# Side-chain changes in a helical minibinder against a thioredoxin-like protein

The target was a thioredoxin-like fold domain-containing protein from Chloroflexota.

Target sequence: MIDLKILGYQSAQRYAVRQTVVAAERVFKNEHPDLKIVITELKDWVKIEQYTPVLSAPSLVVNEKLVCVGRFPSRDEVLGWLRSAVID

Starting binder, 69 residues: SRLEELEALKQELEEDQANLKIDYKILMKAAKSAHDHKAIKIIKIIYKILMKQFKDALKDIDEEIKEAQ

Predicted structure:
């Protein structure tokens, strides 16, 4: 199981990142059809601050590892982070 | 359902965008009253960035809703 958290204070930012994550998930699922990915969104500043302090929106956390800070990731970047999570 | 989930998400985007417009007006009025030219500039830059993000998200979700019908 891979746990992916989308961090963002603004709903528009979380939506945009979620669309990119879903696109990467589709490619990843062809490679690993039996692996479950759980996608959650964090919008509460207290919860976001547990991973990255201050002005860090949007951000992405994969298996409790902060992989992207304060910017929109590309589909290929997300796919790469998902693949890295399989390797450990 | 998928359509119901998209409609709820669209409503959240619209509400957050409307709140941003209200916040902008309040912050800009205060900054102009204080003659704080740095704050005026910063508030305008942040507002432009966020409004573009809302515009793009609303366009994309409208396309998703259309595809789900």
């Amino acid at each position: 199981m891979i746990d992916l958290k989308i961090l963002g204070y603004q709903s528009a930012q979380r939506y945009a990142v979620r669309q990119t994550v879903v696109a990467a998930e589709r490619v990843f699922k062809n490679e690993h059809p039996d692996l479950k990915i759980v996608i959650t969104e964090l919008k509460d500043w207290v919860k976001i601050e547990q991973y990255t302090p201050v002005l860090s929106a949007p951000s992405l956390v994969v298996n409790e590892k902060l992989v992207c800070v304060g910017r929109f990731p590309s589909r290929d970047e997300v796919l790469g982070w998902l693949r890295s999570a399989v390797i450990d | 359902s998928r359509l119901e989930e998209l409609e709820a998400l669209k409503q959240e985007l619209e509400e957050d965008q409307a709140n941003l417009k209200i916040d902008y007006k309040i912050l800009m009025k205060a900054a102009k009253s204080a003659h704080d030219h740095k704050a005026i500039k910063i508030i305008k830059i942040i507002y432009k960035i966020l409004m573009k993000q809302f515009k793009d998200a609303l366009k994309d979700i409208d396309e998703e809703i259309k595809e789900a019908q």

The site centered on a target helix bearing S11, A12, Q13, R14, Y15 and Q19, with Q10, K43 and F72 in nearby loops. The binder met it with two helices, the first presenting L9, E12, L13 and D16, and the second Q53, F54, A57, D60, I61 and E64.

All structures and binding outcomes described here were predicted by computer, and none was measured. Each mutant was made from, and compared with, the best design so far, called the parent.

## 1. Q53N

Q53N, in the binder's second helix, scored below the parent. The glutamine had hydrogen-bonded to target Q13 and rested against F72, whereas the mutant could not be placed reliably. Asparagine keeps the amide but is one methylene shorter, so it may have lacked the reach.

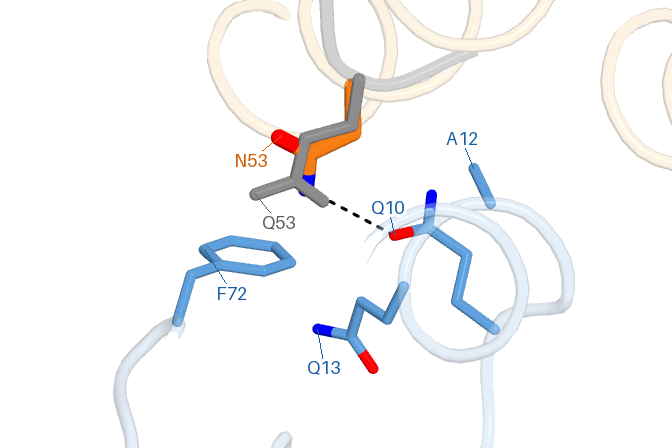
Q53N with target Q10, A12, Q13 and F72; close-ups show the old side chain in gray, the new in orange and target residues in blue. Throughout, dashed lines are the polar contacts of just the one model drawn; some don't hold up in repeat predictions, and the text doesn't count them.

## 2. L50I

Predicted affinity was essentially unchanged by L50I. The leucine, a turn before binder Q53, only grazed target Q10 and Q13. Isoleucine settled against Q10, while binder E12 lost its packing on target S11. Neither aliphatic side chain could hydrogen-bond to these glutamines, and the change was dropped.

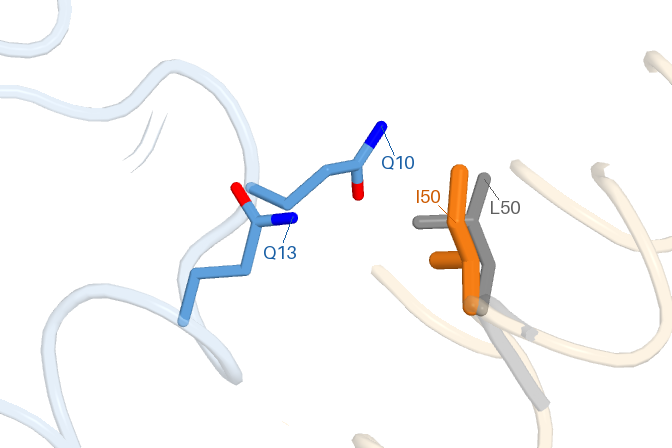
L50I with target Q10 and Q13.

## 3. L50H

With L50H, predicted affinity increased greatly. Where leucine had made glancing contact, histidine hydrogen-bonded to target Q10. Two binder neighbors also engaged that residue, Q53 through a hydrogen bond and F54 through packing. The imidazole probably supplied a polar partner that helped organize this edge of the interface. This mutant became the parent.

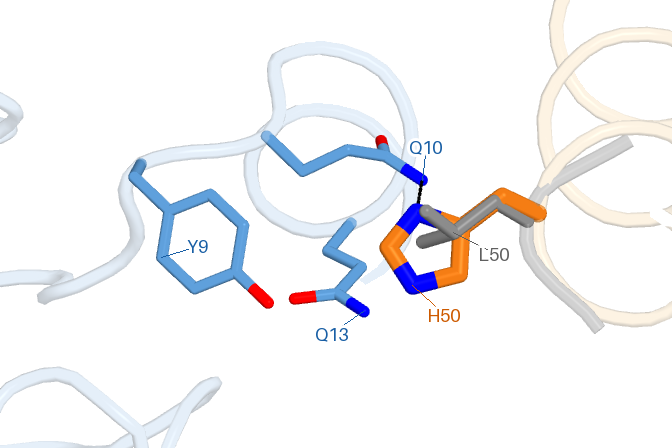
L50H with target Y9, Q10 and Q13.

## 4. L13F

L13F was computed to be strongly unfavorable. Leucine, on the binder's first helix, had packed against target S11 and A12, and with phenylalanine no dependable complex emerged. Such small target residues let a helix approach closely, which likely left too little room for a rigid aromatic ring.

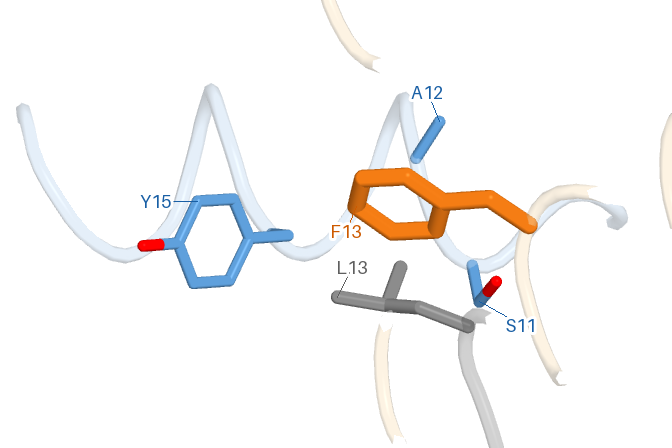
L13F with target S11, A12 and Y15.

## 5. F54N

The F54N mutant scored far below the parent. The binder's phenyl ring had covered target Q10 and A12, and without it the binding mode became uncertain. A small polar amide presumably could not replace that broad nonpolar surface over the alanine's methyl group.

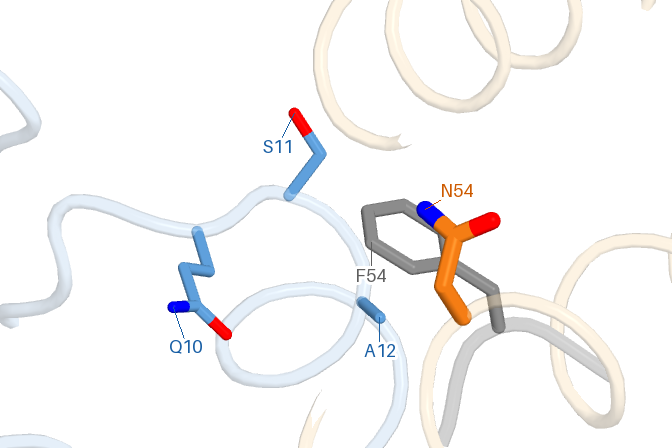
F54N with target Q10, S11 and A12.

## 6. A57I

A57I was expected to hurt binding badly. The alanine, in the binder's second helix, had nestled against target A12 and Y15, but the isoleucine mutant found no convincing placement. Added bulk at so close a contact probably held the helices apart.

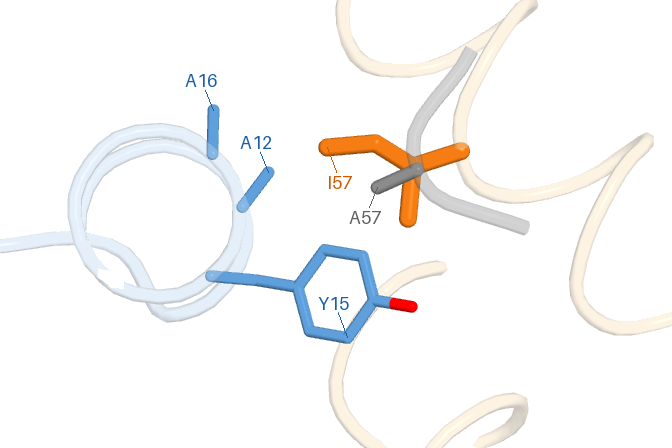
A57I with target A12, Y15 and A16.

## 7. H50S

Predicted affinity decreased with H50S. The histidine's hydrogen bond to target Q10 gave way to a marginal contact from serine. Polarity alone therefore seemed insufficient: serine was likely too short, while leucine and isoleucine had offered length without a bonding group. Histidine stayed.

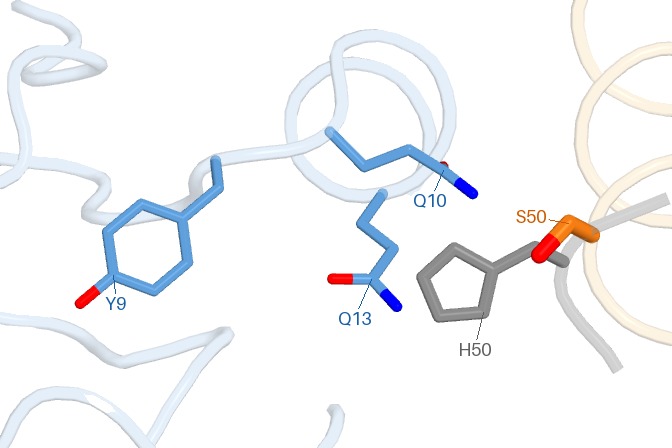
H50S with target Y9, Q10 and Q13.

## 8. A57L

A57L scored far below the parent. The alanine's snug contact with target A12 and Y15 again gave way to an unreliable model. Leucine lacks isoleucine's β-branch and suits helices well, so their shared size was the likelier problem.

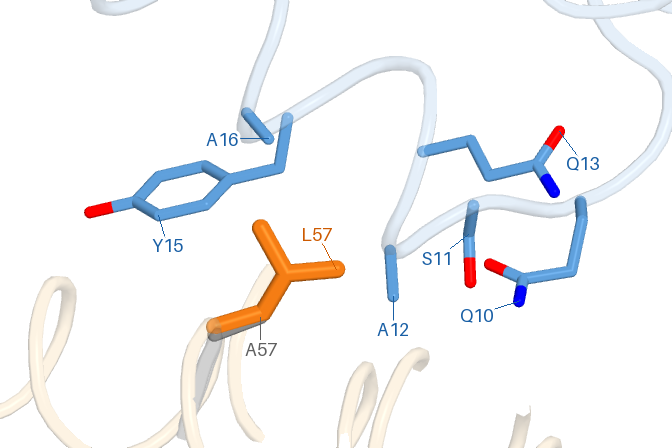
A57L laid onto the parent's pose, with target Q10, S11, A12, Q13, Y15 and A16.

## 9. E64K

E64K, near the end of the binder's second helix, was computed to be favorable. Glutamate had hydrogen-bonded to target Y15 and Q19, and lysine merely brushed them, but binder D60 gained a hydrogen bond to Y15. That exchange did not clearly explain the improvement, although removing a negative charge one turn from D60 may have helped the aspartate settle. The change was carried forward.

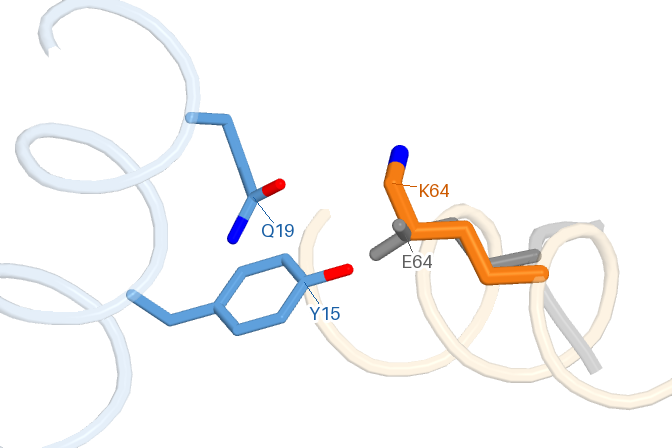
E64K with target Y15 and Q19.

## 10. F54N

On the parent carrying K64, F54N lowered predicted affinity sharply. Phenylalanine had packed on target Q10 and A12, whereas asparagine scarcely reached A12. Binder Q53 also lost its hydrogen bond to Q10 and its packing on Q13, and a new bond from binder D16 to the target S11 backbone did not compensate. The ring appeared to support neighboring contacts as well as its own.

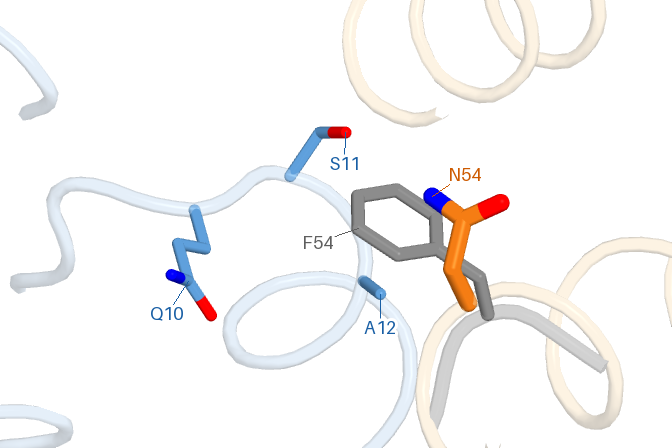
F54N with target Q10, S11 and A12.

## 11. H37K

H37K scored level with the parent and was not kept. This position in the binder's second helix lay away from the site, and neither histidine nor lysine made a lasting contact with the target.

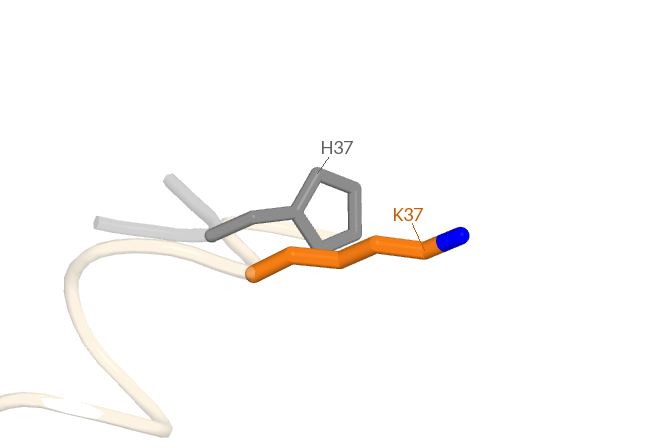
H37K, with no target residue near enough to draw.

## 12. Q53E

Q53E was computed to be neutral. Like the binder's glutamine, glutamate hydrogen-bonded to target Q10 and Q13 and packed on Q13. The two have the same length, and both can accept hydrogen bonds from an amide. Alongside the asparagine result, this suggested that reach mattered more than charge. Glutamine was retained.

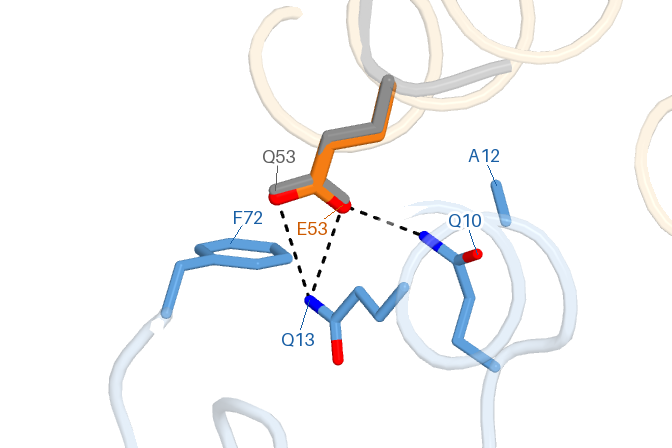
Q53E with target Q10, A12, Q13 and F72.

## 13. I61T

I61T was expected to hurt binding. Isoleucine had packed on target Y15, with a backbone hydrogen bond to it as well, while threonine hardly met the tyrosine. Binder K64 picked up hydrogen bonds to Y15 and Q19, but these apparently could not make up for the lost nonpolar cover and backbone bond.

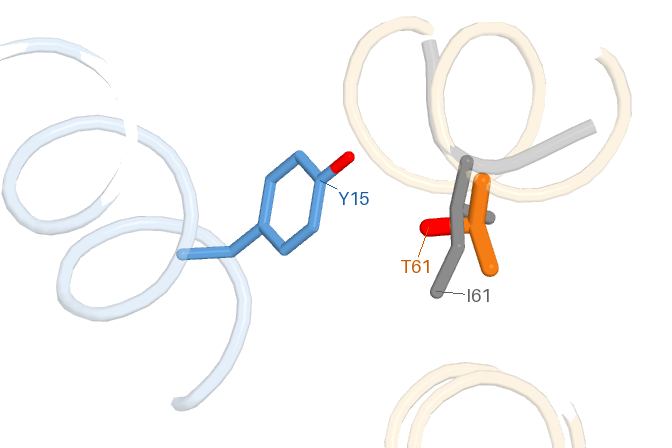
I61T with target Y15.

## 14. R2Y

Predicted affinity held steady with R2Y. At the start of the binder's first helix, neither arginine nor tyrosine engaged the target consistently, so trading a charge for a ring had little to act on. The parent was unchanged.

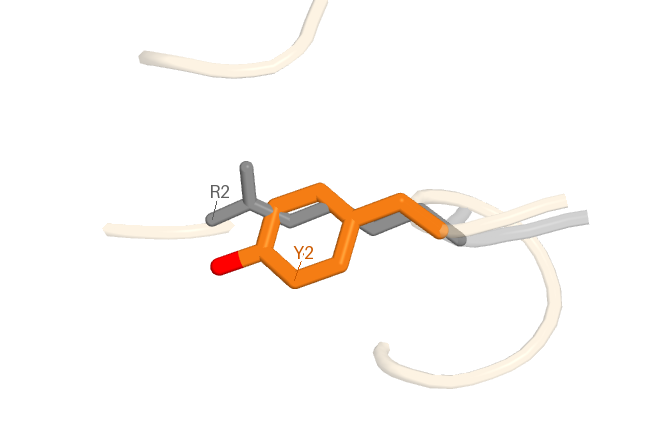
R2Y, with no target residue close enough to show.

## 15. D16Q

D16Q was computed to be highly unfavorable. Aspartate, on the binder's first helix, had hydrogen-bonded to target S11, and the mutant had no well-defined position on the target. A short carboxylate suits a nearby serine hydroxyl. Glutamine both lengthened the side chain and removed its charge, and either could have been responsible.

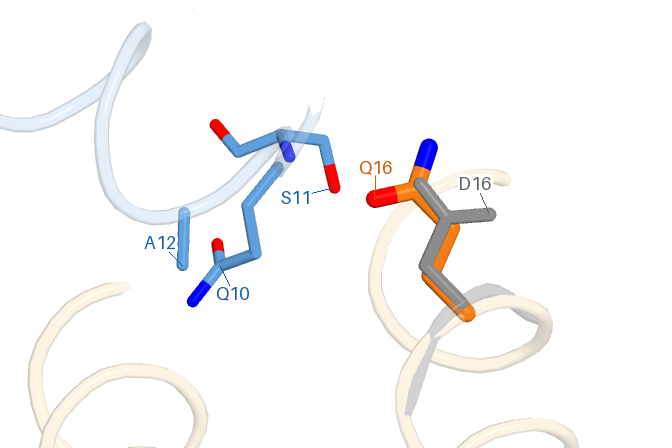
D16Q laid onto the parent's pose, with target Q10, S11 and A12.

## 16. L9T

L9T scored above the parent. Both leucine and threonine packed on target Y15 from the binder's first helix, so the contacts did not explain the gain. A smaller, partly polar side chain may simply have fitted better beside the tyrosine. This became the new parent.

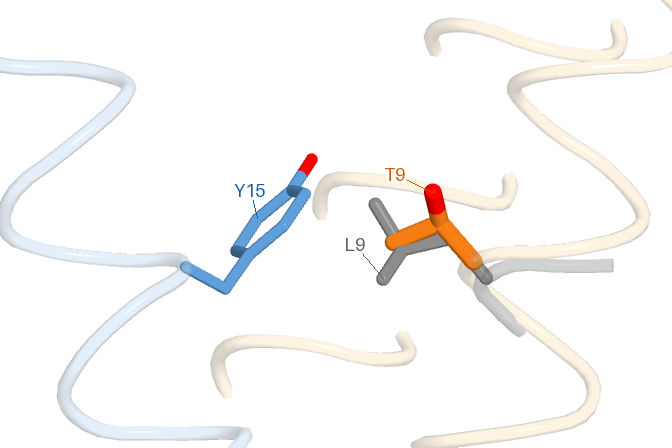
L9T with target Y15.

## 17. Q53E

Repeated on the parent carrying T9, Q53E was expected neither to help nor to hurt. Glutamate again preserved the glutamine's hydrogen bonds to target Q10 and Q13 and its packing on Q13. The added charge brought no evident advantage against these neutral partners, and glutamine remained.

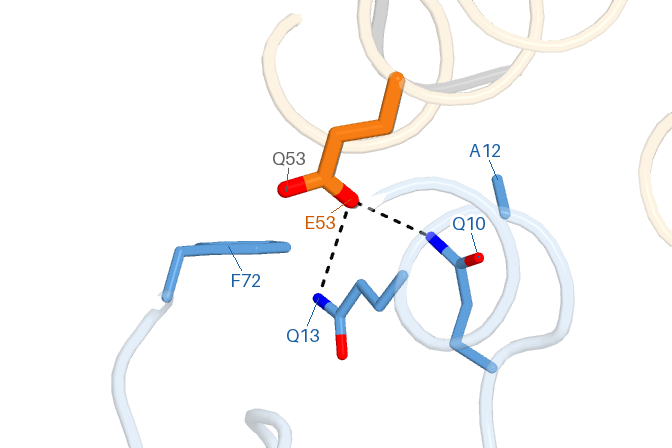
Q53E with target Q10, A12, Q13 and F72.

## 18. E12G

Predicted affinity decreased steeply with E12G. The binder's glutamate had formed salt bridges with target R14 and K43 while packing on S11, and the glycine mutant gave no trustworthy complex. Glycine removed the counter-charge for this basic patch and may also have loosened the first helix.

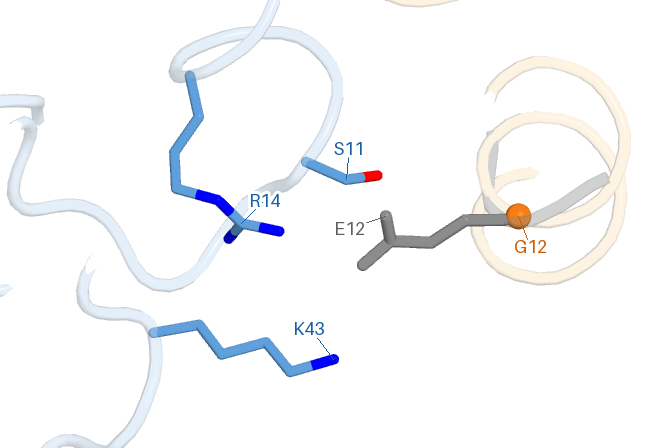
E12G laid onto the parent's pose, with target S11, R14 and K43.

## The resulting design

The best design carried L9T/L50H/E64K. It scored far above the starting binder, and its interface was predicted with confidence.

Final sequence: SRLEELEATKQELEEDQANLKIDYKILMKAAKSAHDHKAIKIIKIIYKIHMKQFKDALKDIDEKIKEAQ

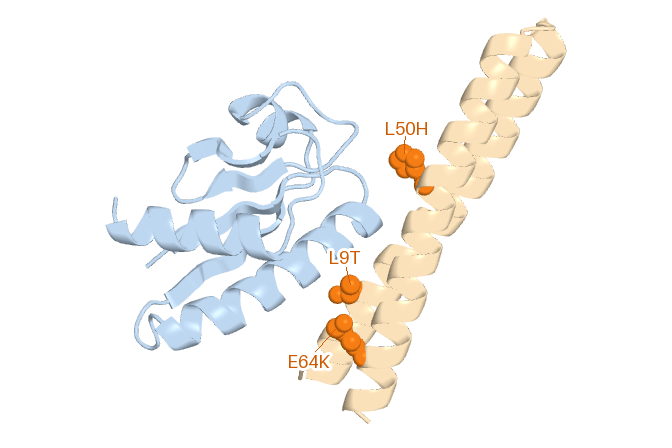
The whole final complex, with the target in pale blue, the binder in pale orange and side chains that differ from the start as orange spheres.

## What this target wants from a binder

The predictions favored a close nonpolar fit around target A12 and Y15, with leucine at binder position 13, phenylalanine at 54, alanine at 57 and isoleucine at 61. Also beside Y15, binder D60 supplied a hydrogen bond, and threonine at 9 and lysine at 64 were preferred over the original residues, for less certain reasons.

Around that core, the models favored polar side chains of the proper length. These were histidine at binder 50 for target Q10, glutamine or glutamate at 53 for Q10 and Q13, aspartate at 16 for S11, and glutamate at 12 for R14 and K43.

The changes to avoid, by these predictions, were added bulk at binder 13 or 57, smaller polar residues at 54 or 61, shorter side chains at 50 or 53, and loss of the acidic residues at 12 or 16.